Editing a nanobody against a Pseudomonas phage tail assembly chaperone

Target, the tail assembly chaperone: MTVKYAVFGEDGVLKSRLVKGIHEIPEAAMEVSESLWLRMTQETDGVWRLLADGTVEKTPLPPVATEVVIEAERAWRDGQMHLTQWLVDRHRDEQESTAMTLTPSEFAELQAFRQALRSWPQMPGFPHAQTRPAPPPWLFQQVE

Starting nanobody, numbered sequentially rather than by an antibody scheme: EVQLVESGGGLVQAGGSLRLSCVASGIPIRNYVMAWYRQPPGNERDWVATILNKRITYADSVKGRFTVSRDNAKNTLYLQMNSLEPEDTATYYCWDNLDNIWGQGTLVTVSS

Here is the predicted structure of the unmutated complex.
């Protein structure tokens, strides 16, 4: 059984979950049970907090006005379009010059993701963040 | 097997001081959330203080009077209690969050 950890910020809010042998374990990390670690992974309908008395609990999300939530989700979508634009530009430039960095399959996945982003405000799950379009897994490896 | 053993309780006059110890075995106290609780006679356990490495929190009723510390080499958690009041009379327990293990407790009696 792999030892599991969590890091809580100064405000008590969960910042990260860590696994011994995979991640570096900072001195501030709290060792947590397998069951708690799984709950923190699976249950996203609240804010996980380390309370002053040393217990960990899931607190309810604060209510927000529907218009605020809609605006936030549109802003998130716009940010994702902006952050991925350079990958499209690079791929286009590479077709006209030299070696391709993204495979044809990876570029197709990028285009599908960007199309899903464009459609996000019209999707049935909008504006619920847990139903956002998922990026392709390799996308974070291209940040450098 | 995880075990927690509290010690250092006793009878003390109001305004006095005591230092409680909690010796842990079977776990390191590093990266564990550890806490002190107390149970006044005839009442439920009340939270006193929590430590996770350098993060320490205290109940309002004990802030400025009680100090938690630890000695990783001895695997021991301490509670320094100063300016004791009769309301501090209780059995004091050490608690390990991960295993949800309590010690047997140590009695502190503060006379007026």

All structures and binding effects here are predicted by computation, not measured.

The first mutant is p.Asn97Arg in CDR3, where the asparagine hydrogen-bonds to the backbone of target Gly54. If you make this edit, predicted binding goes up sharply. Arg97 gives up that bond and lies against target Met30 and Gly54, while binder Asn53 gains a bond to the target's Ala29 backbone. Arginine's long stem probably covers surface that asparagine cannot reach. This becomes the working design.

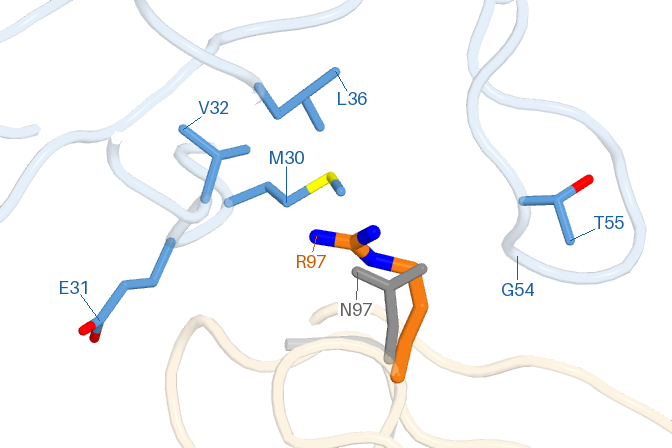
The p.Asn97Arg edit near Met30 and Gly54, with the old side chain gray, the new one orange and target residues blue. These views use one predicted model apiece and draw its polar contacts as dashes; a bond that most other predictions lack is treated as absent in the text.

In CDR1, p.Asn31Arg replaces a residue that touches target Tyr5 and Ala29, hydrogen-bonds to the backbone of Glu27 and Ala29, and pairs backbone to backbone with Glu31. With this edit, predicted binding comes out far weaker than for the working design. No reliable pose emerges. A long, charged side chain may be unable to reproduce the amide's close bonds.

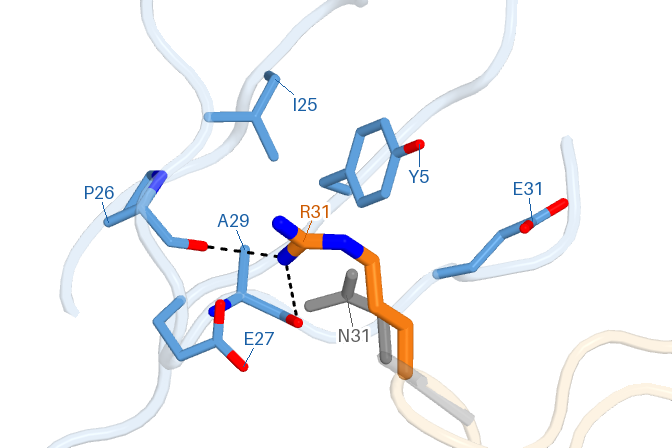
The p.Asn31Arg edit beside target Tyr5, Glu27, Ala29 and Glu31.

Binder Thr50, in CDR2, hydrogen-bonds to the backbone of target Ala52 and Asp53 and rests against Asp53. For p.Thr50Ala, the prediction is that binding worsens greatly. The complex cannot be placed with confidence, plausibly because alanine has no hydroxyl to offer that loop.

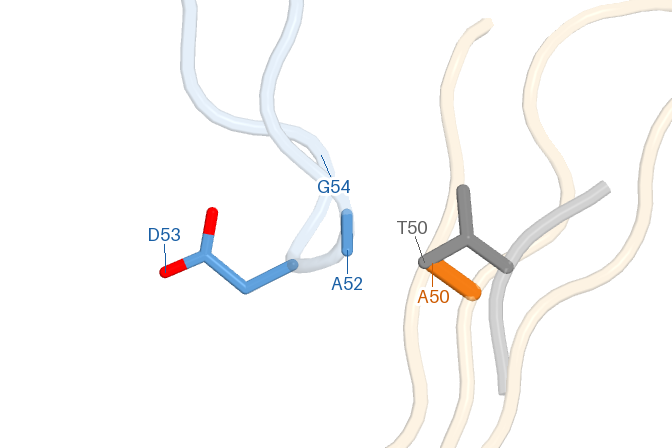
The p.Thr50Ala edit beside target Ala52, Asp53 and Gly54.

The next mutant combines p.Asn53Tyr and p.Arg97Ile. Asn53 bonds to the backbone of target Glu27 and Ala29, and Arg97 covers target Met30 and Gly54. Given both edits, the mutant is expected to fall far short of the working design in binding. Its pose is uncertain. Tyrosine may crowd the loop, or isoleucine may lack reach, but the two cannot be separated.

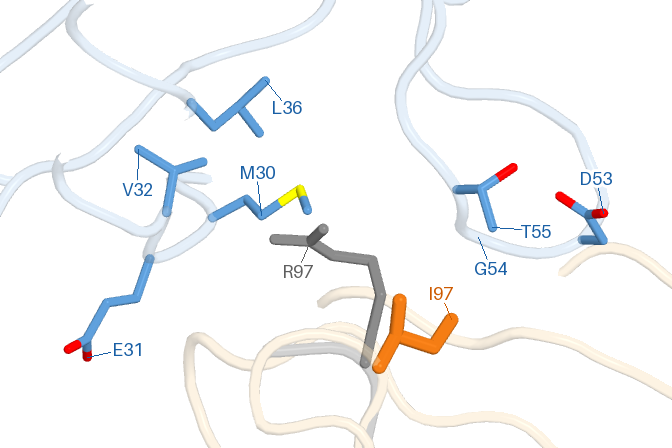
The p.Arg97Ile edit near target Met30 and Gly54.

The edit p.Asn31Glu puts an acid in place of the amide that bonds to the target's Glu27 and Ala29 backbone. Predicted binding afterward: greatly reduced. There is no dependable pose. Glutamate's side chain cannot donate hydrogen bonds, and its charge may be unwelcome near target Glu27 and Glu31.

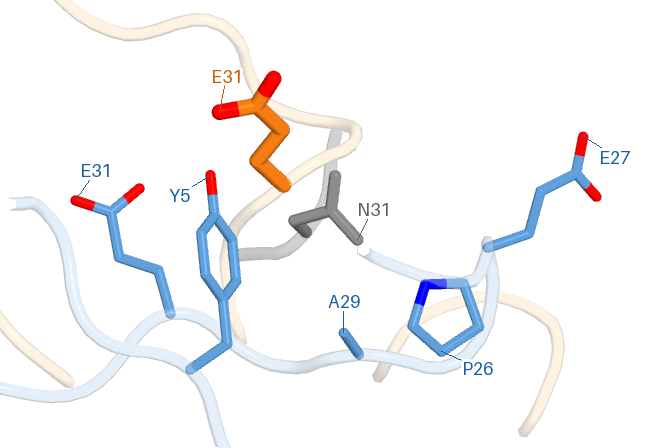
The p.Asn31Glu mutant laid onto the earlier design's pose, near target Tyr5, Glu27 and Glu31.

Binder Leu52, in CDR2, sits against target Met30. If you make p.Leu52Met, predicted binding drops steeply. The docking is unresolved. Both side chains are hydrophobic, so leucine's compact, branched shape may be what matters.

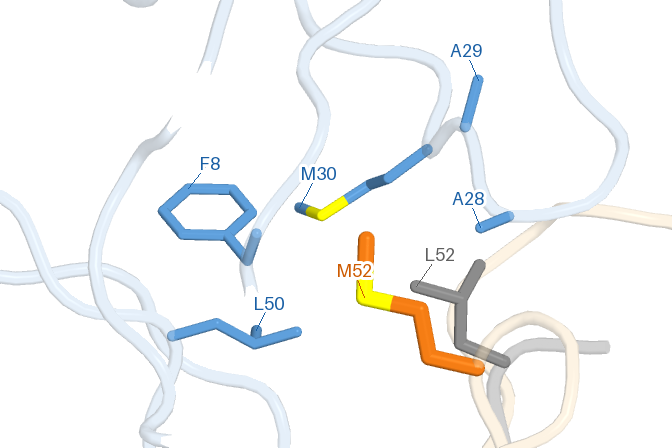
The p.Leu52Met mutant laid onto the earlier design's pose, near target Ala29, Met30 and Leu50.

Binder Tyr32, in CDR1, leans on target Glu31. With p.Tyr32Trp, computed binding comes out much weaker than for the working design. No convincing arrangement is found. The broad, rigid indole may be hard to accommodate beside the glutamate.

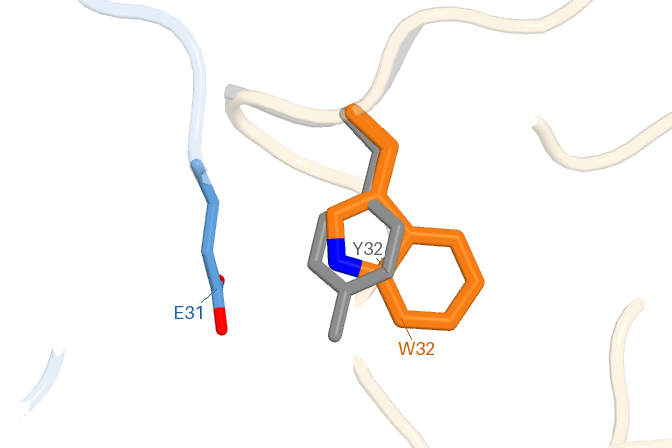
The p.Tyr32Trp edit beside target Glu31.

In CDR3, Leu98 lies along target Glu31, Val32 and Ser33. For p.Leu98Gln, modelled binding worsens substantially. The nanobody has no trustworthy placement, suggesting that a polar amide is a poor substitute for this hydrophobic cover.

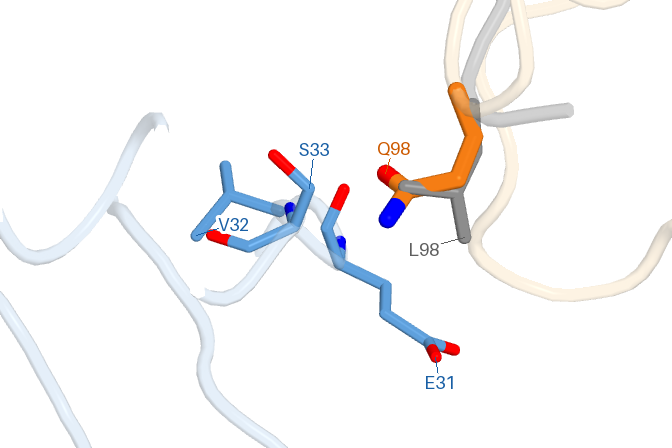
The p.Leu98Gln edit beside target Glu31, Val32 and Ser33.

Two CDR2 edits come together in p.Asn53Gly and p.Thr57Trp. Asn53 bonds to the target's Glu27 and Ala29 backbone, while Thr57 touches target Ala52 and bonds to its backbone. Given the pair, the mutant is expected to surpass the working design in binding. Gly53 only grazes Glu27, and Trp57 rests on Ala52 without the bond. Binder Asn31 adds a bond to the target's Pro26 backbone, binder Lys54 meets Glu27, and binder Thr50 loses its contacts with Asp53. Glycine may let the loop resettle and tryptophan may bury more surface, though neither can be credited alone. Both edits enter the working design.

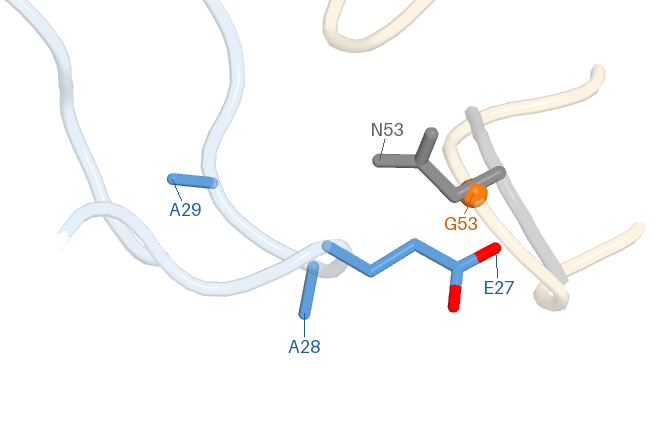
The p.Asn53Gly edit beside target Glu27, Ala28 and Ala29.

The edit p.Asn31Gly removes a side chain from the residue that now touches target Tyr5 and bonds to the backbone of Pro26, Glu27, Ala29 and Glu31. Predicted binding afterward: sharply reduced. The pose is unreliable. Glycine probably leaves the site empty and loosens CDR1.

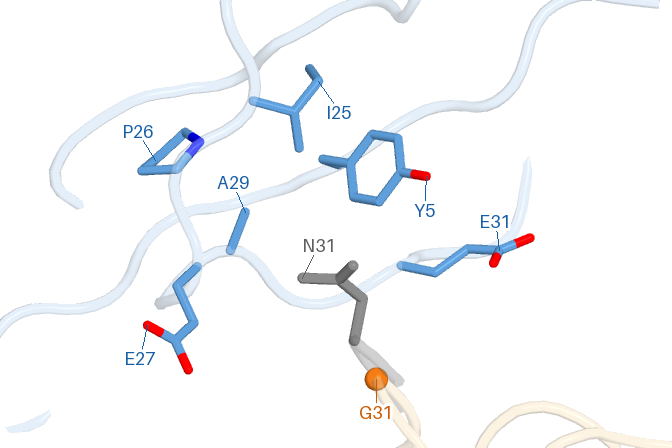
The p.Asn31Gly edit beside target Tyr5, Pro26, Glu27 and Ala29.

Next, p.Leu52Phe swaps the leucine against target Met30 for a ring. If you make this edit, predicted binding goes down a long way. No clear binding mode appears. As with methionine, hydrophobicity seems insufficient without leucine's shape.

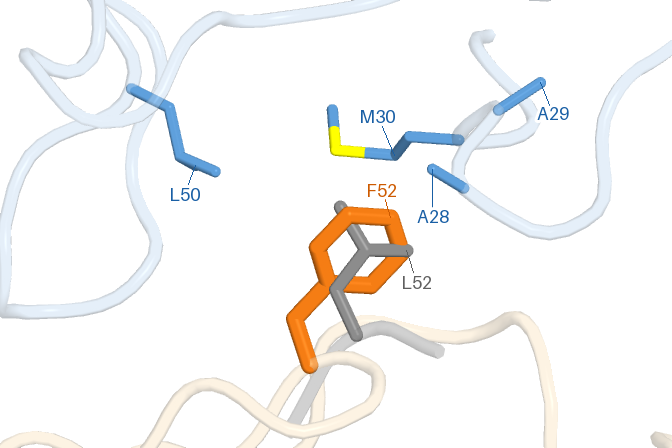
The p.Leu52Phe edit near target Ala29, Met30 and Leu50.

The edit p.Tyr32Arg replaces the ring resting on target Glu31. With it, predicted binding comes out stronger than for the working design. Arg32 makes only glancing contact with Glu31, so direct contacts do not explain the gain. A flexible, positive side chain may suit this acidic neighborhood better than tyrosine or tryptophan. The working design takes on Arg32.

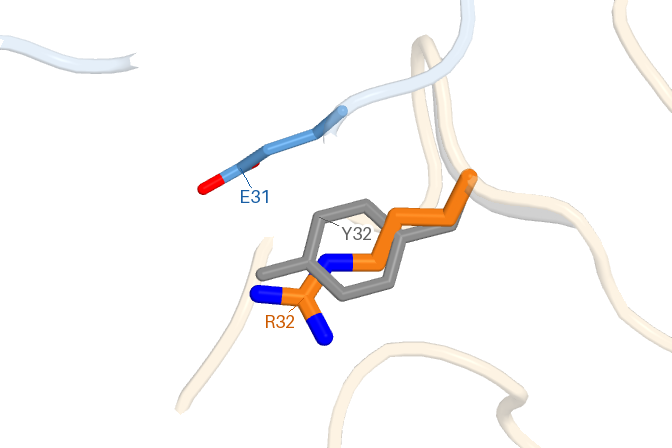
The p.Tyr32Arg edit beside target Glu31.

In p.Asn31Trp, an indole replaces the asparagine that touches target Tyr5 and bonds to the backbone of Pro26, Glu27, Ala29 and Glu31. Here the prediction is that binding holds about level. Trp31 keeps the backbone pairing with Glu31, loses the other bonds, and spreads across target Tyr5, Ile25, Pro26, Glu27 and Ala29. Broad packing apparently compensates in a way that arginine, glutamate and glycine do not. The working design keeps Asn31.

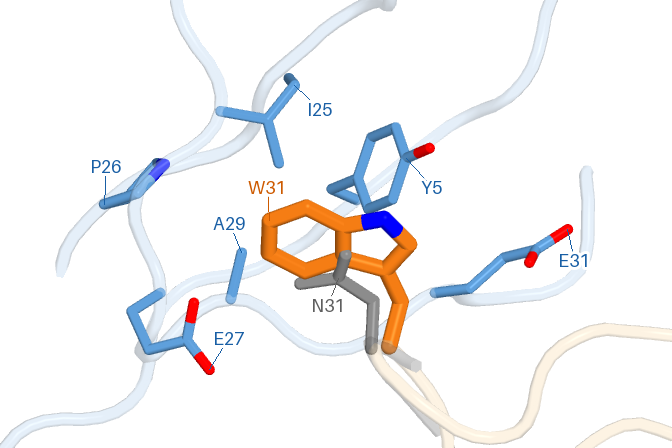
The p.Asn31Trp edit beside target Tyr5, Ile25, Pro26, Glu27 and Ala29.

Binder Thr50 now bonds just to the backbone of target Ala52. Given p.Thr50Ser, the mutant is expected to fall short of the working design in binding. Ser50 retains the bond, and binder Arg97 gains one to the target's Gly54 backbone, so the contacts do not account for the decline. Threonine's methyl group may help orient the hydroxyl.

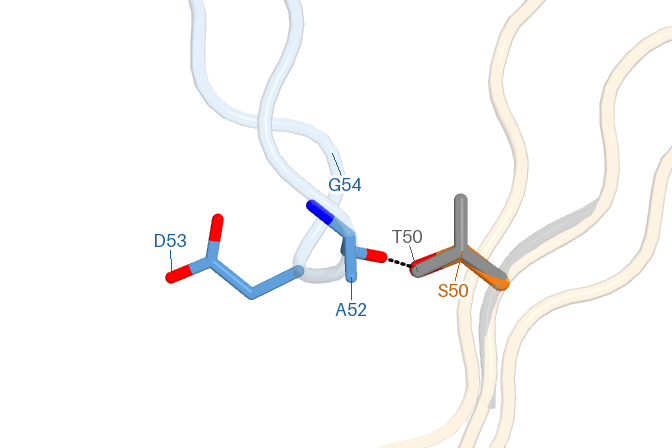
The p.Thr50Ser edit beside target Ala52, Asp53 and Gly54.

The edit p.Arg97Glu reverses the charge of a residue now covering target Met30, Gly54 and Val56. Predicted binding afterward: reduced. Glu97 holds on to Met30 alone, although binder Thr50 regains contact with target Asp53 and binder Trp57 reaches target Leu50. Shorter reach and a negative charge facing an acidic surface are both plausible causes.

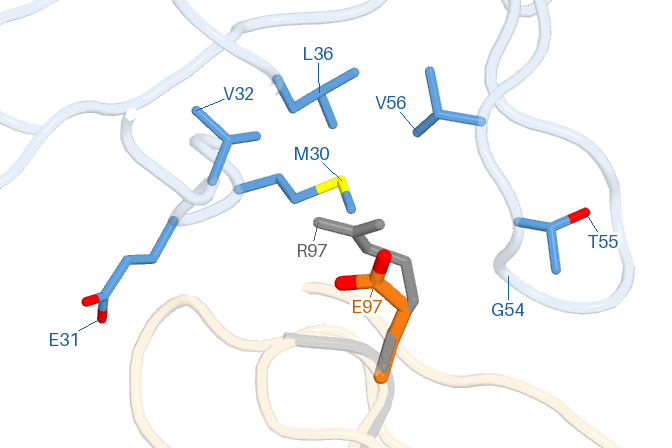
The p.Arg97Glu edit near target Met30, Gly54 and Val56.

The pair p.Gly53Val and p.Trp57Phe alters the glycine skimming target Glu27 and the tryptophan on target Ala52. If you make both edits, predicted binding falls heavily. The complex has no credible pose. Valine may restrict the CDR2 turn, or phenylalanine may cover too little, and either could be responsible.

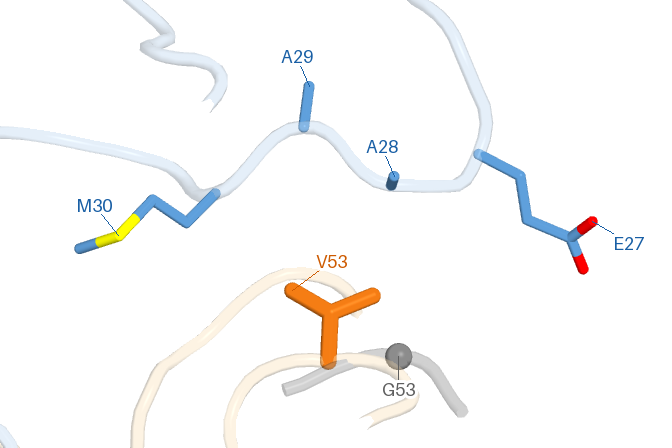
The p.Gly53Val edit near target Glu27, Ala28 and Ala29.

The best design overall carries p.Tyr32Arg, p.Asn53Gly, p.Thr57Trp and p.Asn97Arg. It has a confidently modelled interface and is predicted to bind far better than the start.

Final nanobody: EVQLVESGGGLVQAGGSLRLSCVASGIPIRNRVMAWYRQPPGNERDWVATILGKRIWYADSVKGRFTVSRDNAKNTLYLQMNSLEPEDTATYYCWDRLDNIWGQGTLVTVSS

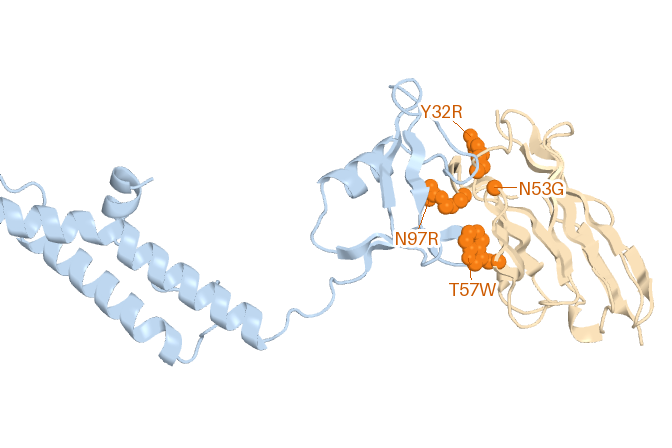
The whole final complex, with the target pale blue, the binder pale orange and side chains that differ from the start as orange spheres.

The predictions favor a binder that bonds to the target's exposed loop backbone and packs closely around its Met30. At binder position 31, they favor asparagine for hydrogen bonds or tryptophan for packing. They favor threonine at 50 against target Ala52, leucine at 52 against Met30, arginine at 97 across Met30, Gly54 and Val56, and leucine at 98 along Glu31 to Ser33. Arginine suits position 32, while Gly53 and Trp57 are supported only as a pair. Binder Val33, Tyr37, Trp47, Lys54, Arg55 and Trp95 also contact the target but remain untested.

The predictions disfavor acids at binder positions 31 and 97, arginine or glycine at 31, tryptophan at 32, trimming Thr50, reshaping Leu52 and putting glutamine at 98. Positive charge appears to help only in particular places, and even conservative swaps can cost predicted binding.